Researcher: The target is an N-acetyltransferase from Paenibacillaceae, possibly one domain of it: MNGNGNEDEVRSGSGSADDIVAEKQGNGYVLKGPEGQAGEITYRPADAATWILDHTYVDPRYRGGNLAKRLLNLVVGEARAKGIKIIPACSYALAQFRRNAEYADVWKQ

The starting design is an 81-residue minibinder: QRVSVQDLIDLINELLHDYLDGEKSAREFERFYERNASGSEESKRRAVRDFLEILRERARSGRYSDAALEEIEKILRLADQ

Backbone model:
Amino acid sequence: MNGNGNEDEVRSGSGSADDIVAEKQGNGYVLKGPEGQAGEITYRPADAATWILDHTYVDPRYRGGNLAKRLLNLVVGEARAKGIKIIPACSYALAQFRRNAEYADVWKQ
Amino acid sequence: QRVSVQDLIDLINELLHDYLDGEKSAREFERFYERNASGSEESKRRAVRDFLEILRERARSGRYSDAALEEIEKILRLADQ
Repeated sequence: MNGNGNEDEVRSGSGSADDIVAEKQGNGYVLKGPEGQAGEITYRPADAATWILDHTYVDPRYRGGNLAKRLLNLVVGEARAKGIKIIPACSYALAQFRRNAEYADVWKQ
Repeated sequence: QRVSVQDLIDLINELLHDYLDGEKSAREFERFYERNASGSEESKRRAVRDFLEILRERARSGRYSDAALEEIEKILRLADQ
């Protein structure tokens, strides 16, 4: 008896963004794909109103798929909901904050 | 009008995370830039361009995907303006 049919459906979706699910994990997020973890992002508190975003990674099998931006947007969305500002301490986040005015509201300069 | 050195650095770091080894490649770029860029804007621009040429040669040798090669060449065209 197949109690979790959703797991079989996930395996049939090989490599697309629709097969990748986000999970909150500690101070950060992971993306999980059919063959394991697709990426991760982490932050650490600097103080009660500020996070330091210090790590962003995308697995080679999923590169070119905008997953780094998807991870960044998860952290930004959480920060907005909590009234938190972000110090972009990894080079990806810093580049994104510089190039995209949409992040200006959360950028701790 | 020329894309600034800072714009090129930001584009490179996005390329490294979207198409290459992310943090590992970014540390390599940072070390290369620190060793090769002096205080002049011309030296900084040359360092950025030289790193992109290294990436292009790696991509042409088959080390990176065709999509990565296309992105590297796009940024090189901006650096060459």

Where does it sit?

Modeller: Mainly, its first helix lies against target S91, Y92, A95, Q96, R98 and R99. The end of that helix and the following loop meet target R63 and G64, while binder E23, in the second helix, reaches H55 and T56 on a target strand. All structures and outcomes here come from computed predictions, not measurements. Each step is compared with the baseline, the best design so far.

Researcher: Can I order H17F without worrying about losing binding?

Modeller: No, predicted binding drops sharply. Binder H17, in the first helix, rests against target Y92, but with phenylalanine the complex has no reliable arrangement. One aromatic ring replacing another looks reasonable, and the contacts don't explain the loss.

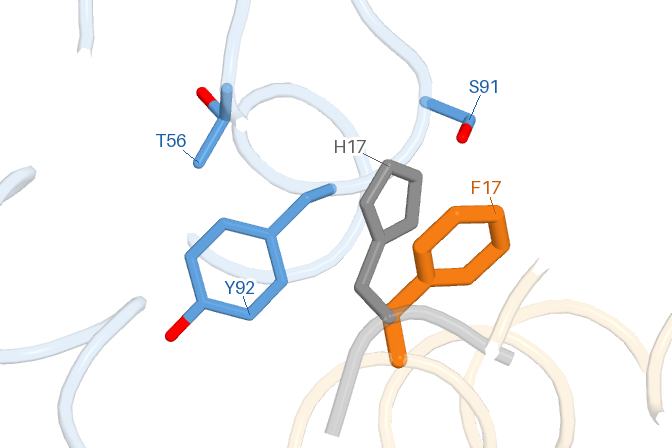
H17F near target T56, S91 and Y92, with the old side chain gray, the new one orange and the target's residues blue. Throughout, dashed lines are the polar contacts of just the one model drawn; the discussion ignores those that don't recur across predictions.

Researcher: Does N13H with H17F outperform the baseline?

Modeller: Yes, it is predicted to bind better. Binder H13 lies against target S91, as the asparagine did, and F17 touches T56 as well as Y92, although binder E14 loses contact with target A95. Since H17F alone does badly, N13H makes the difference in this pairing, perhaps by helping to seat the phenyl ring one helical turn away. Both changes enter the baseline.

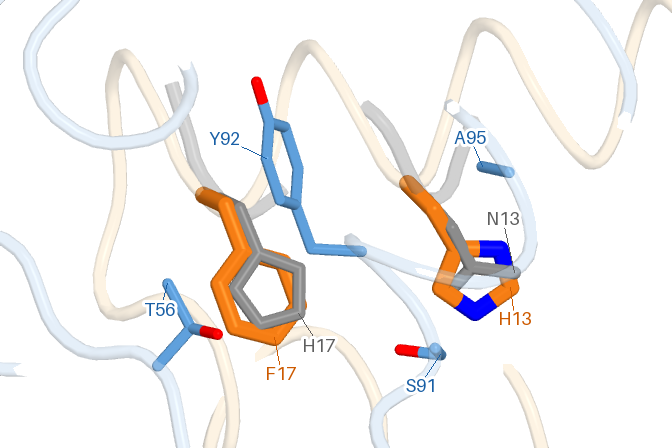
N13H and H17F with target T56, S91, Y92 and A95.

Researcher: Is binding gained or reduced with D10E and F17Y?

Modeller: Greatly reduced, in the prediction. Binder D10 nestles against target A95, R98 and R99 and forms a salt bridge with R98, while F17 sits against T56 and Y92. The variant has no dependable placement. Glutamate moves the charge outward and tyrosine adds a hydroxyl, so either could upset a close fit.

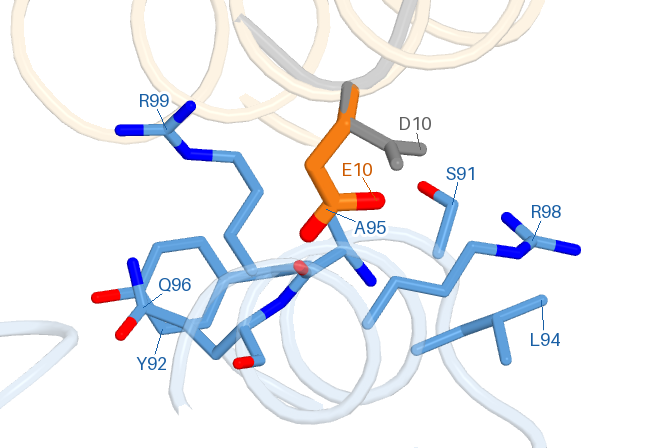
D10E near target A95, R98 and R99, with the variant laid onto the earlier design's pose.

Researcher: What's the binding outcome of Q6D with D10Y?

Modeller: A large predicted reduction. Binder Q6 and D10 both lean on target R98, and after the changes the binder's position is uncertain. Tyrosine cannot make D10's salt bridge, and an aspartate one turn earlier apparently doesn't compensate, though the two effects can't be separated.

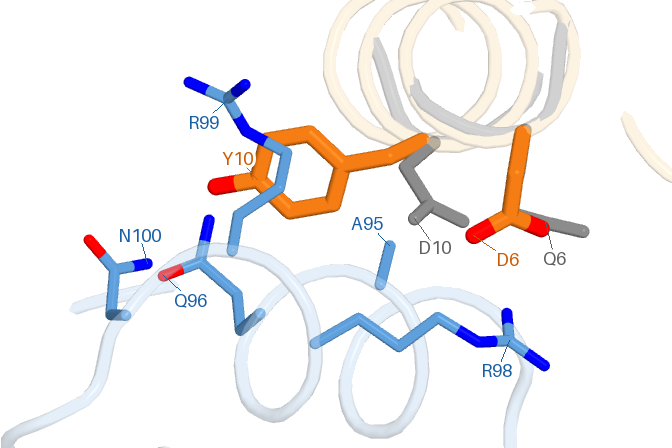
Q6D and D10Y near target A95, R98 and R99, with the variant laid onto the earlier design's pose.

Researcher: Is E23F harmful or helpful?

Modeller: Very harmful to modelled binding. Binder E23 lies against target H55 and hydrogen-bonds to it, whereas the variant finds no convincing fit. A phenyl ring can't replace that bond, which suggests this edge of the site needs a polar partner.

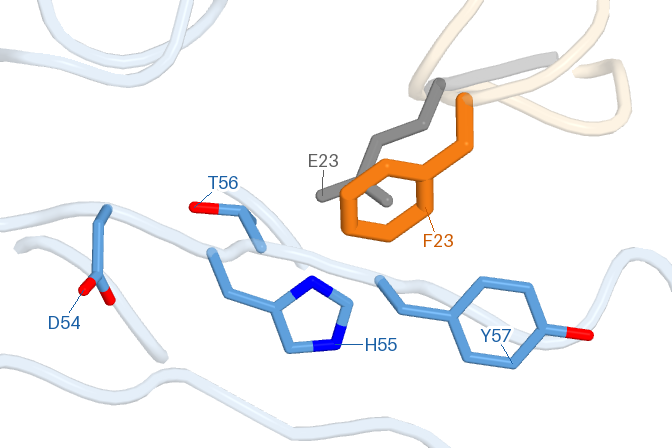
E23F near target H55 and T56, with the variant laid onto the earlier design's pose.

Researcher: Can I order L11R with A26F and expect to keep binding?

Modeller: No, binding is expected to fall steeply. Binder L11 rests on target R99, and A26, in the second helix, just grazes S91. No trustworthy complex emerges with the changes. Arginine would put positive charge beside R99, and phenylalanine may be too bulky where alanine fits; either could be responsible.

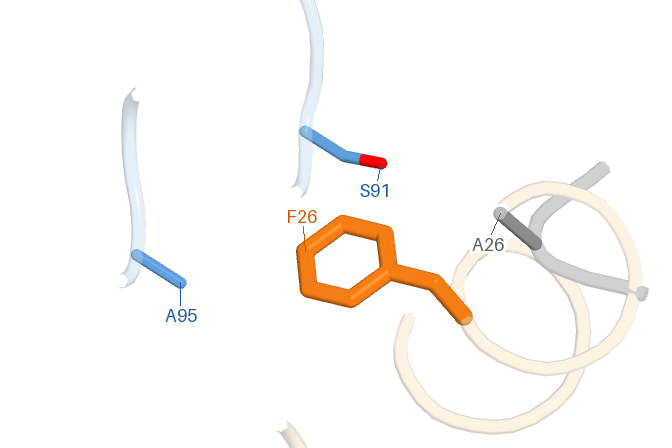
A26F with target S91 and A95.

Researcher: Is it fair to say that L11S with Y19Q beats the baseline?

Modeller: No, its predicted binding is far weaker. Binder L11 covers part of target R99, and Y19, at the end of the first helix, lies against G64. Neither contact can be confirmed in the variant. Both changes give up hydrophobic surface, which plausibly supports the interface or the binder's own fold.

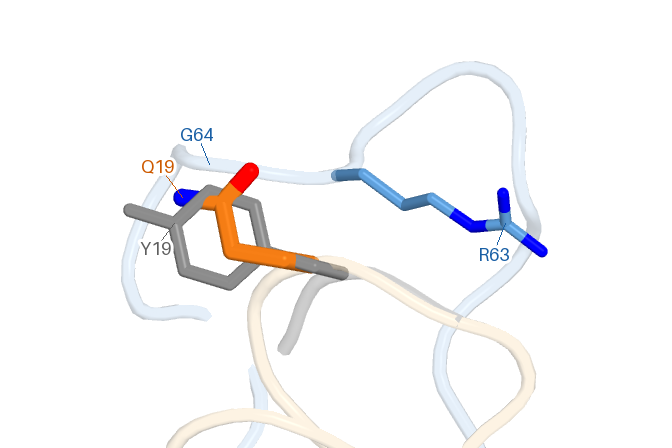
Y19Q with target R63 and G64.

Researcher: Does E14F gain binding or lose it?

Modeller: It loses a great deal, by prediction. Binder E14 fits against target Y92 and R99, hydrogen-bonds to Q96 and forms a salt bridge with R99. With F14, the binder has no well-defined position. The ring offers neither polar interaction, a likely reason for the loss.

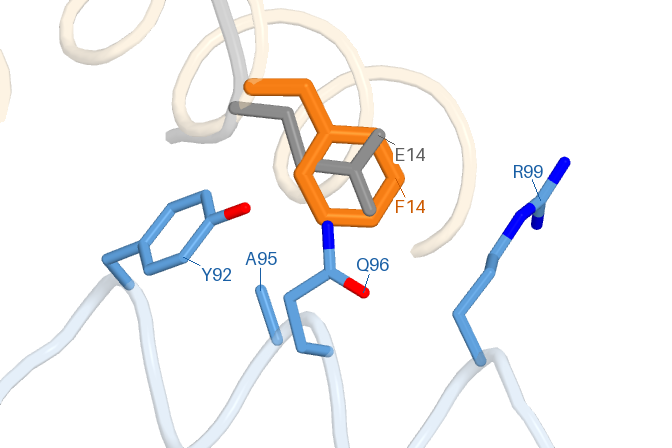
E14F with target Y92, A95, Q96 and R99.

Researcher: What happens to binding with Q6Y and L20F?

Modeller: The prediction is a major reduction. Binder Q6 touches target R98, and L20, in the loop, only brushes V58 and P60. Aromatic rings might enlarge such contacts, but here the docking becomes unreliable, and the contacts don't reveal which change is at fault.

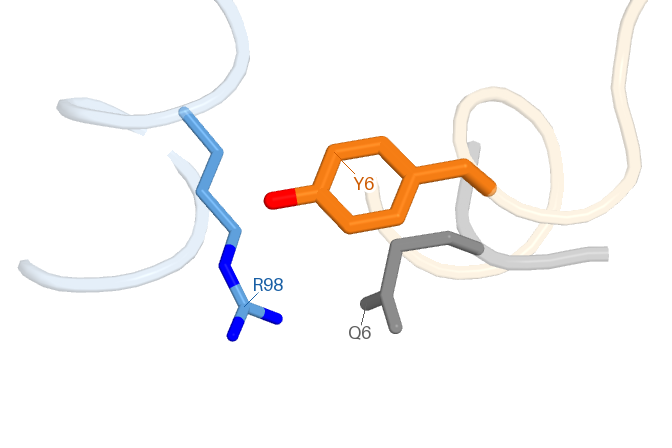
Q6Y with target R98.

Researcher: Does Q6Y with D10E help or harm?

Modeller: It harms computed binding badly. Both binder positions face target R98, and the variant leaves its placement unresolved. E10 keeps the negative charge but may misplace it for the salt bridge. Each change has now appeared in two losing pairs, but never alone, so neither can take the blame.

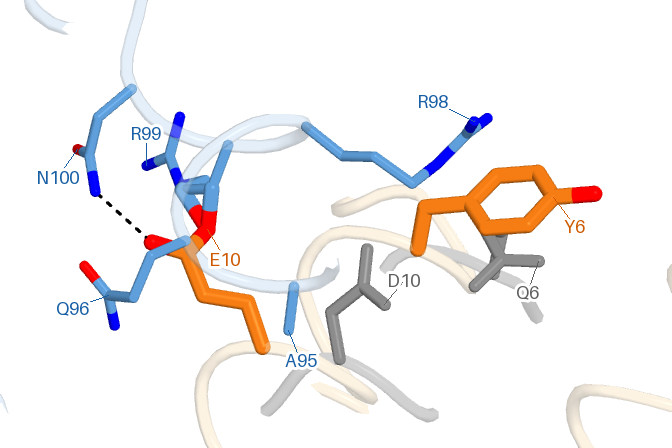
Q6Y and D10E near target A95, R98 and R99.

Researcher: Is H13E with L20W safe to order, as far as binding goes?

Modeller: No, the predicted drop is severe. Binder H13 sits against target S91 and L20 skims V58 and P60, while the variant yields no credible binding mode. Losing the histidine may undo its partnership with F17, or tryptophan may crowd the loop.

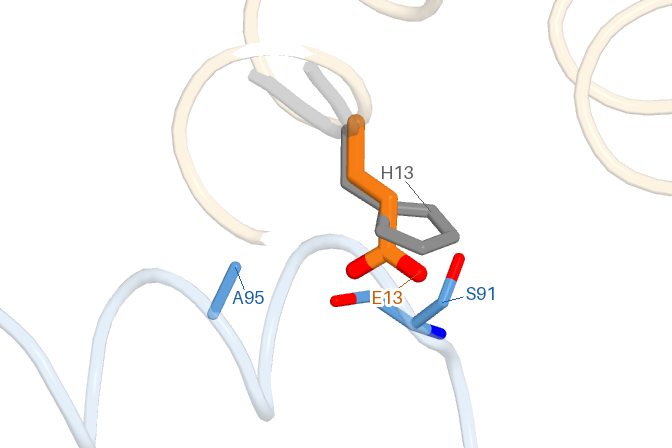
H13E near target S91 and A95, with the variant laid onto the earlier design's pose.

Researcher: Would E14D outperform the baseline?

Modeller: No, it is predicted to bind much worse. Binder E14's bonds to target Q96 and R99 give way to an unsettled complex. Aspartate has the same charge but is one carbon shorter. Together with E14F, this suggests the position needs both a carboxylate and the length to deliver it.

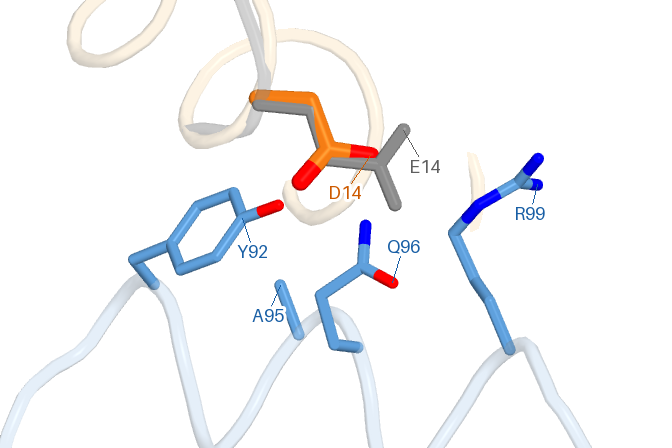
E14D near target Y92, Q96 and R99, with the variant laid onto the earlier design's pose.

Researcher: Is binding gained or reduced with F32Y?

Modeller: Gained, according to the prediction. Binder position 32, in the second helix, makes no lasting contact with the target as either residue. The added hydroxyl may act within the binder, but the contacts don't explain the gain. Y32 joins the baseline.

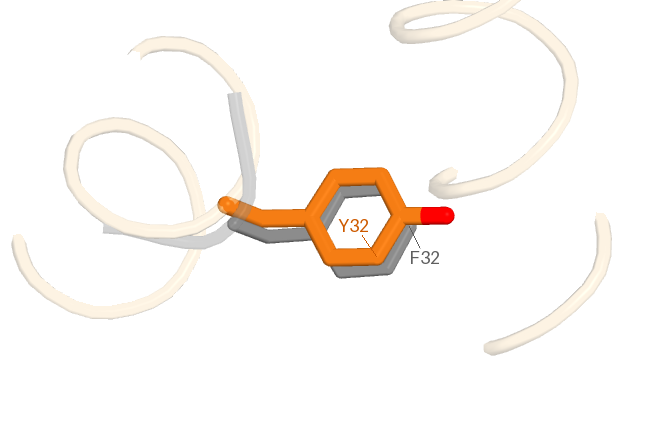
F32Y, with no target residue close enough to be drawn.

Researcher: What's the binding outcome of I9K with E70R?

Modeller: A large predicted improvement. Neither binder position, 9 in the first helix or 70 in the fourth, stays in touch with the target before or after. Binder H13, however, gains a hydrogen bond to target S91. The changes make the binder more positive and may subtly adjust how its helices sit, but that is inference, and neither earns the credit alone. Both go into the baseline.

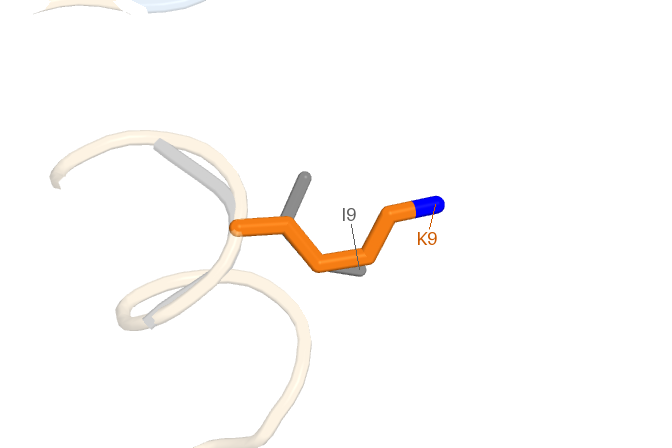
I9K, with no target residue close enough to be drawn.

Researcher: Is Q6L with Y19R harmful or helpful?

Modeller: Strongly harmful to predicted binding. Binder Q6 meets target R98 and Y19 covers G64, but the variant cannot be placed with any certainty. Leucine removes a polar amide beside R98, while arginine trades a flat ring for positive charge near target R63. Either could matter.

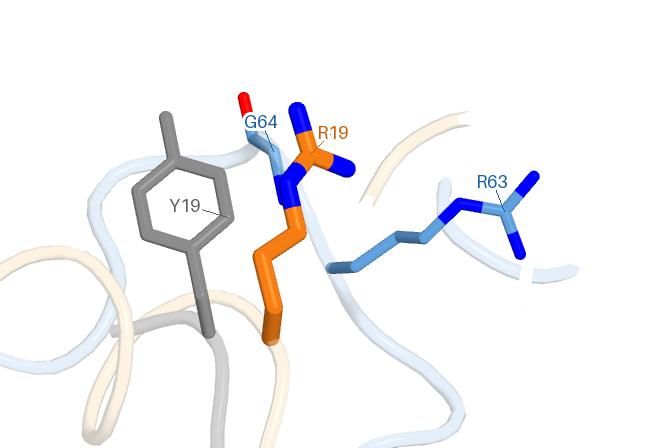
Y19R with target R63 and G64.

Researcher: Can I order E14Q with D18I without risking binding?

Modeller: No, binding is predicted to be much poorer. Binder E14 pairs with target R99 and Q96, and D18's backbone hydrogen-bonds to the backbone of G64. No firm arrangement survives the changes. Glutamine keeps the length but loses the charge, consistent with the other changes at 14. Isoleucine retains the backbone groups, though its branching could shift them, so the cause stays open.

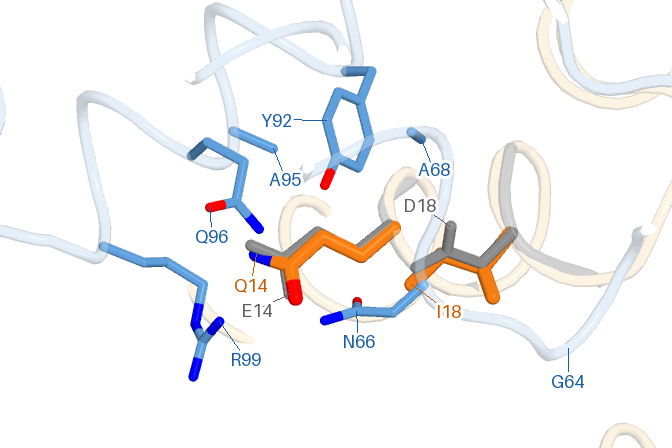
E14Q and D18I near target G64, Q96 and R99, with the variant laid onto the earlier design's pose.

Researcher: Which design is best overall?

Modeller: The one carrying I9K, N13H, H17F, F32Y and E70R: QRVSVQDLKDLIHELLFDYLDGEKSAREFERYYERNASGSEESKRRAVRDFLEILRERARSGRYSDAALREIEKILRLADQ

It is predicted to bind far better than the start, with a confidently modelled interface.

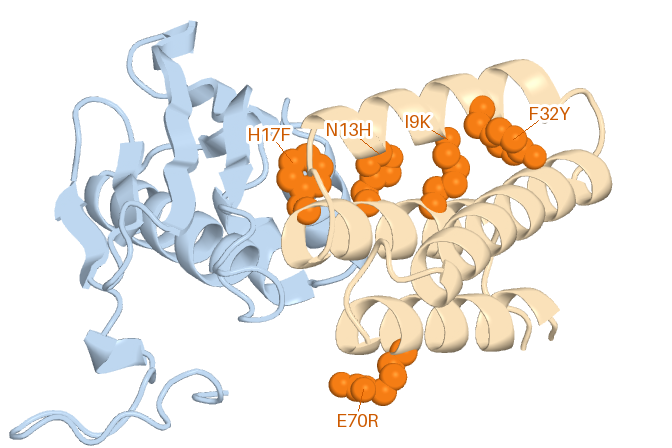
The whole final complex, target pale blue and binder pale orange, with side chains that differ from the start as orange spheres.

Researcher: What does this target want from a binder?

Modeller: The predictions favor a helix that presents acids to the target's arginines: binder D10 for R98, and a full-length glutamate at 14 for R99 and Q96. Beside them, they favor histidine at 13, bonding to target S91, together with phenylalanine at 17 against T56, C90 and Y92. Binder E23 supplies a polar partner for target H55. At the target loop, binder D18 and L20 make backbone hydrogen bonds to G64 and R63, and D21 forms a salt bridge with R63, though its importance is untested.

Binder Q6, L11 and Y19 add packing and are best kept, with the caveat that they only change in pairs. Away from the interface, the predictions favor Y32 and the K9 and R70 combination. They argue against shortening E14, putting phenylalanine at 14 or 23, and introducing F17 without H13. More tentatively, they discourage extra bulk at 20 or 26 and positive charge facing the target's arginines.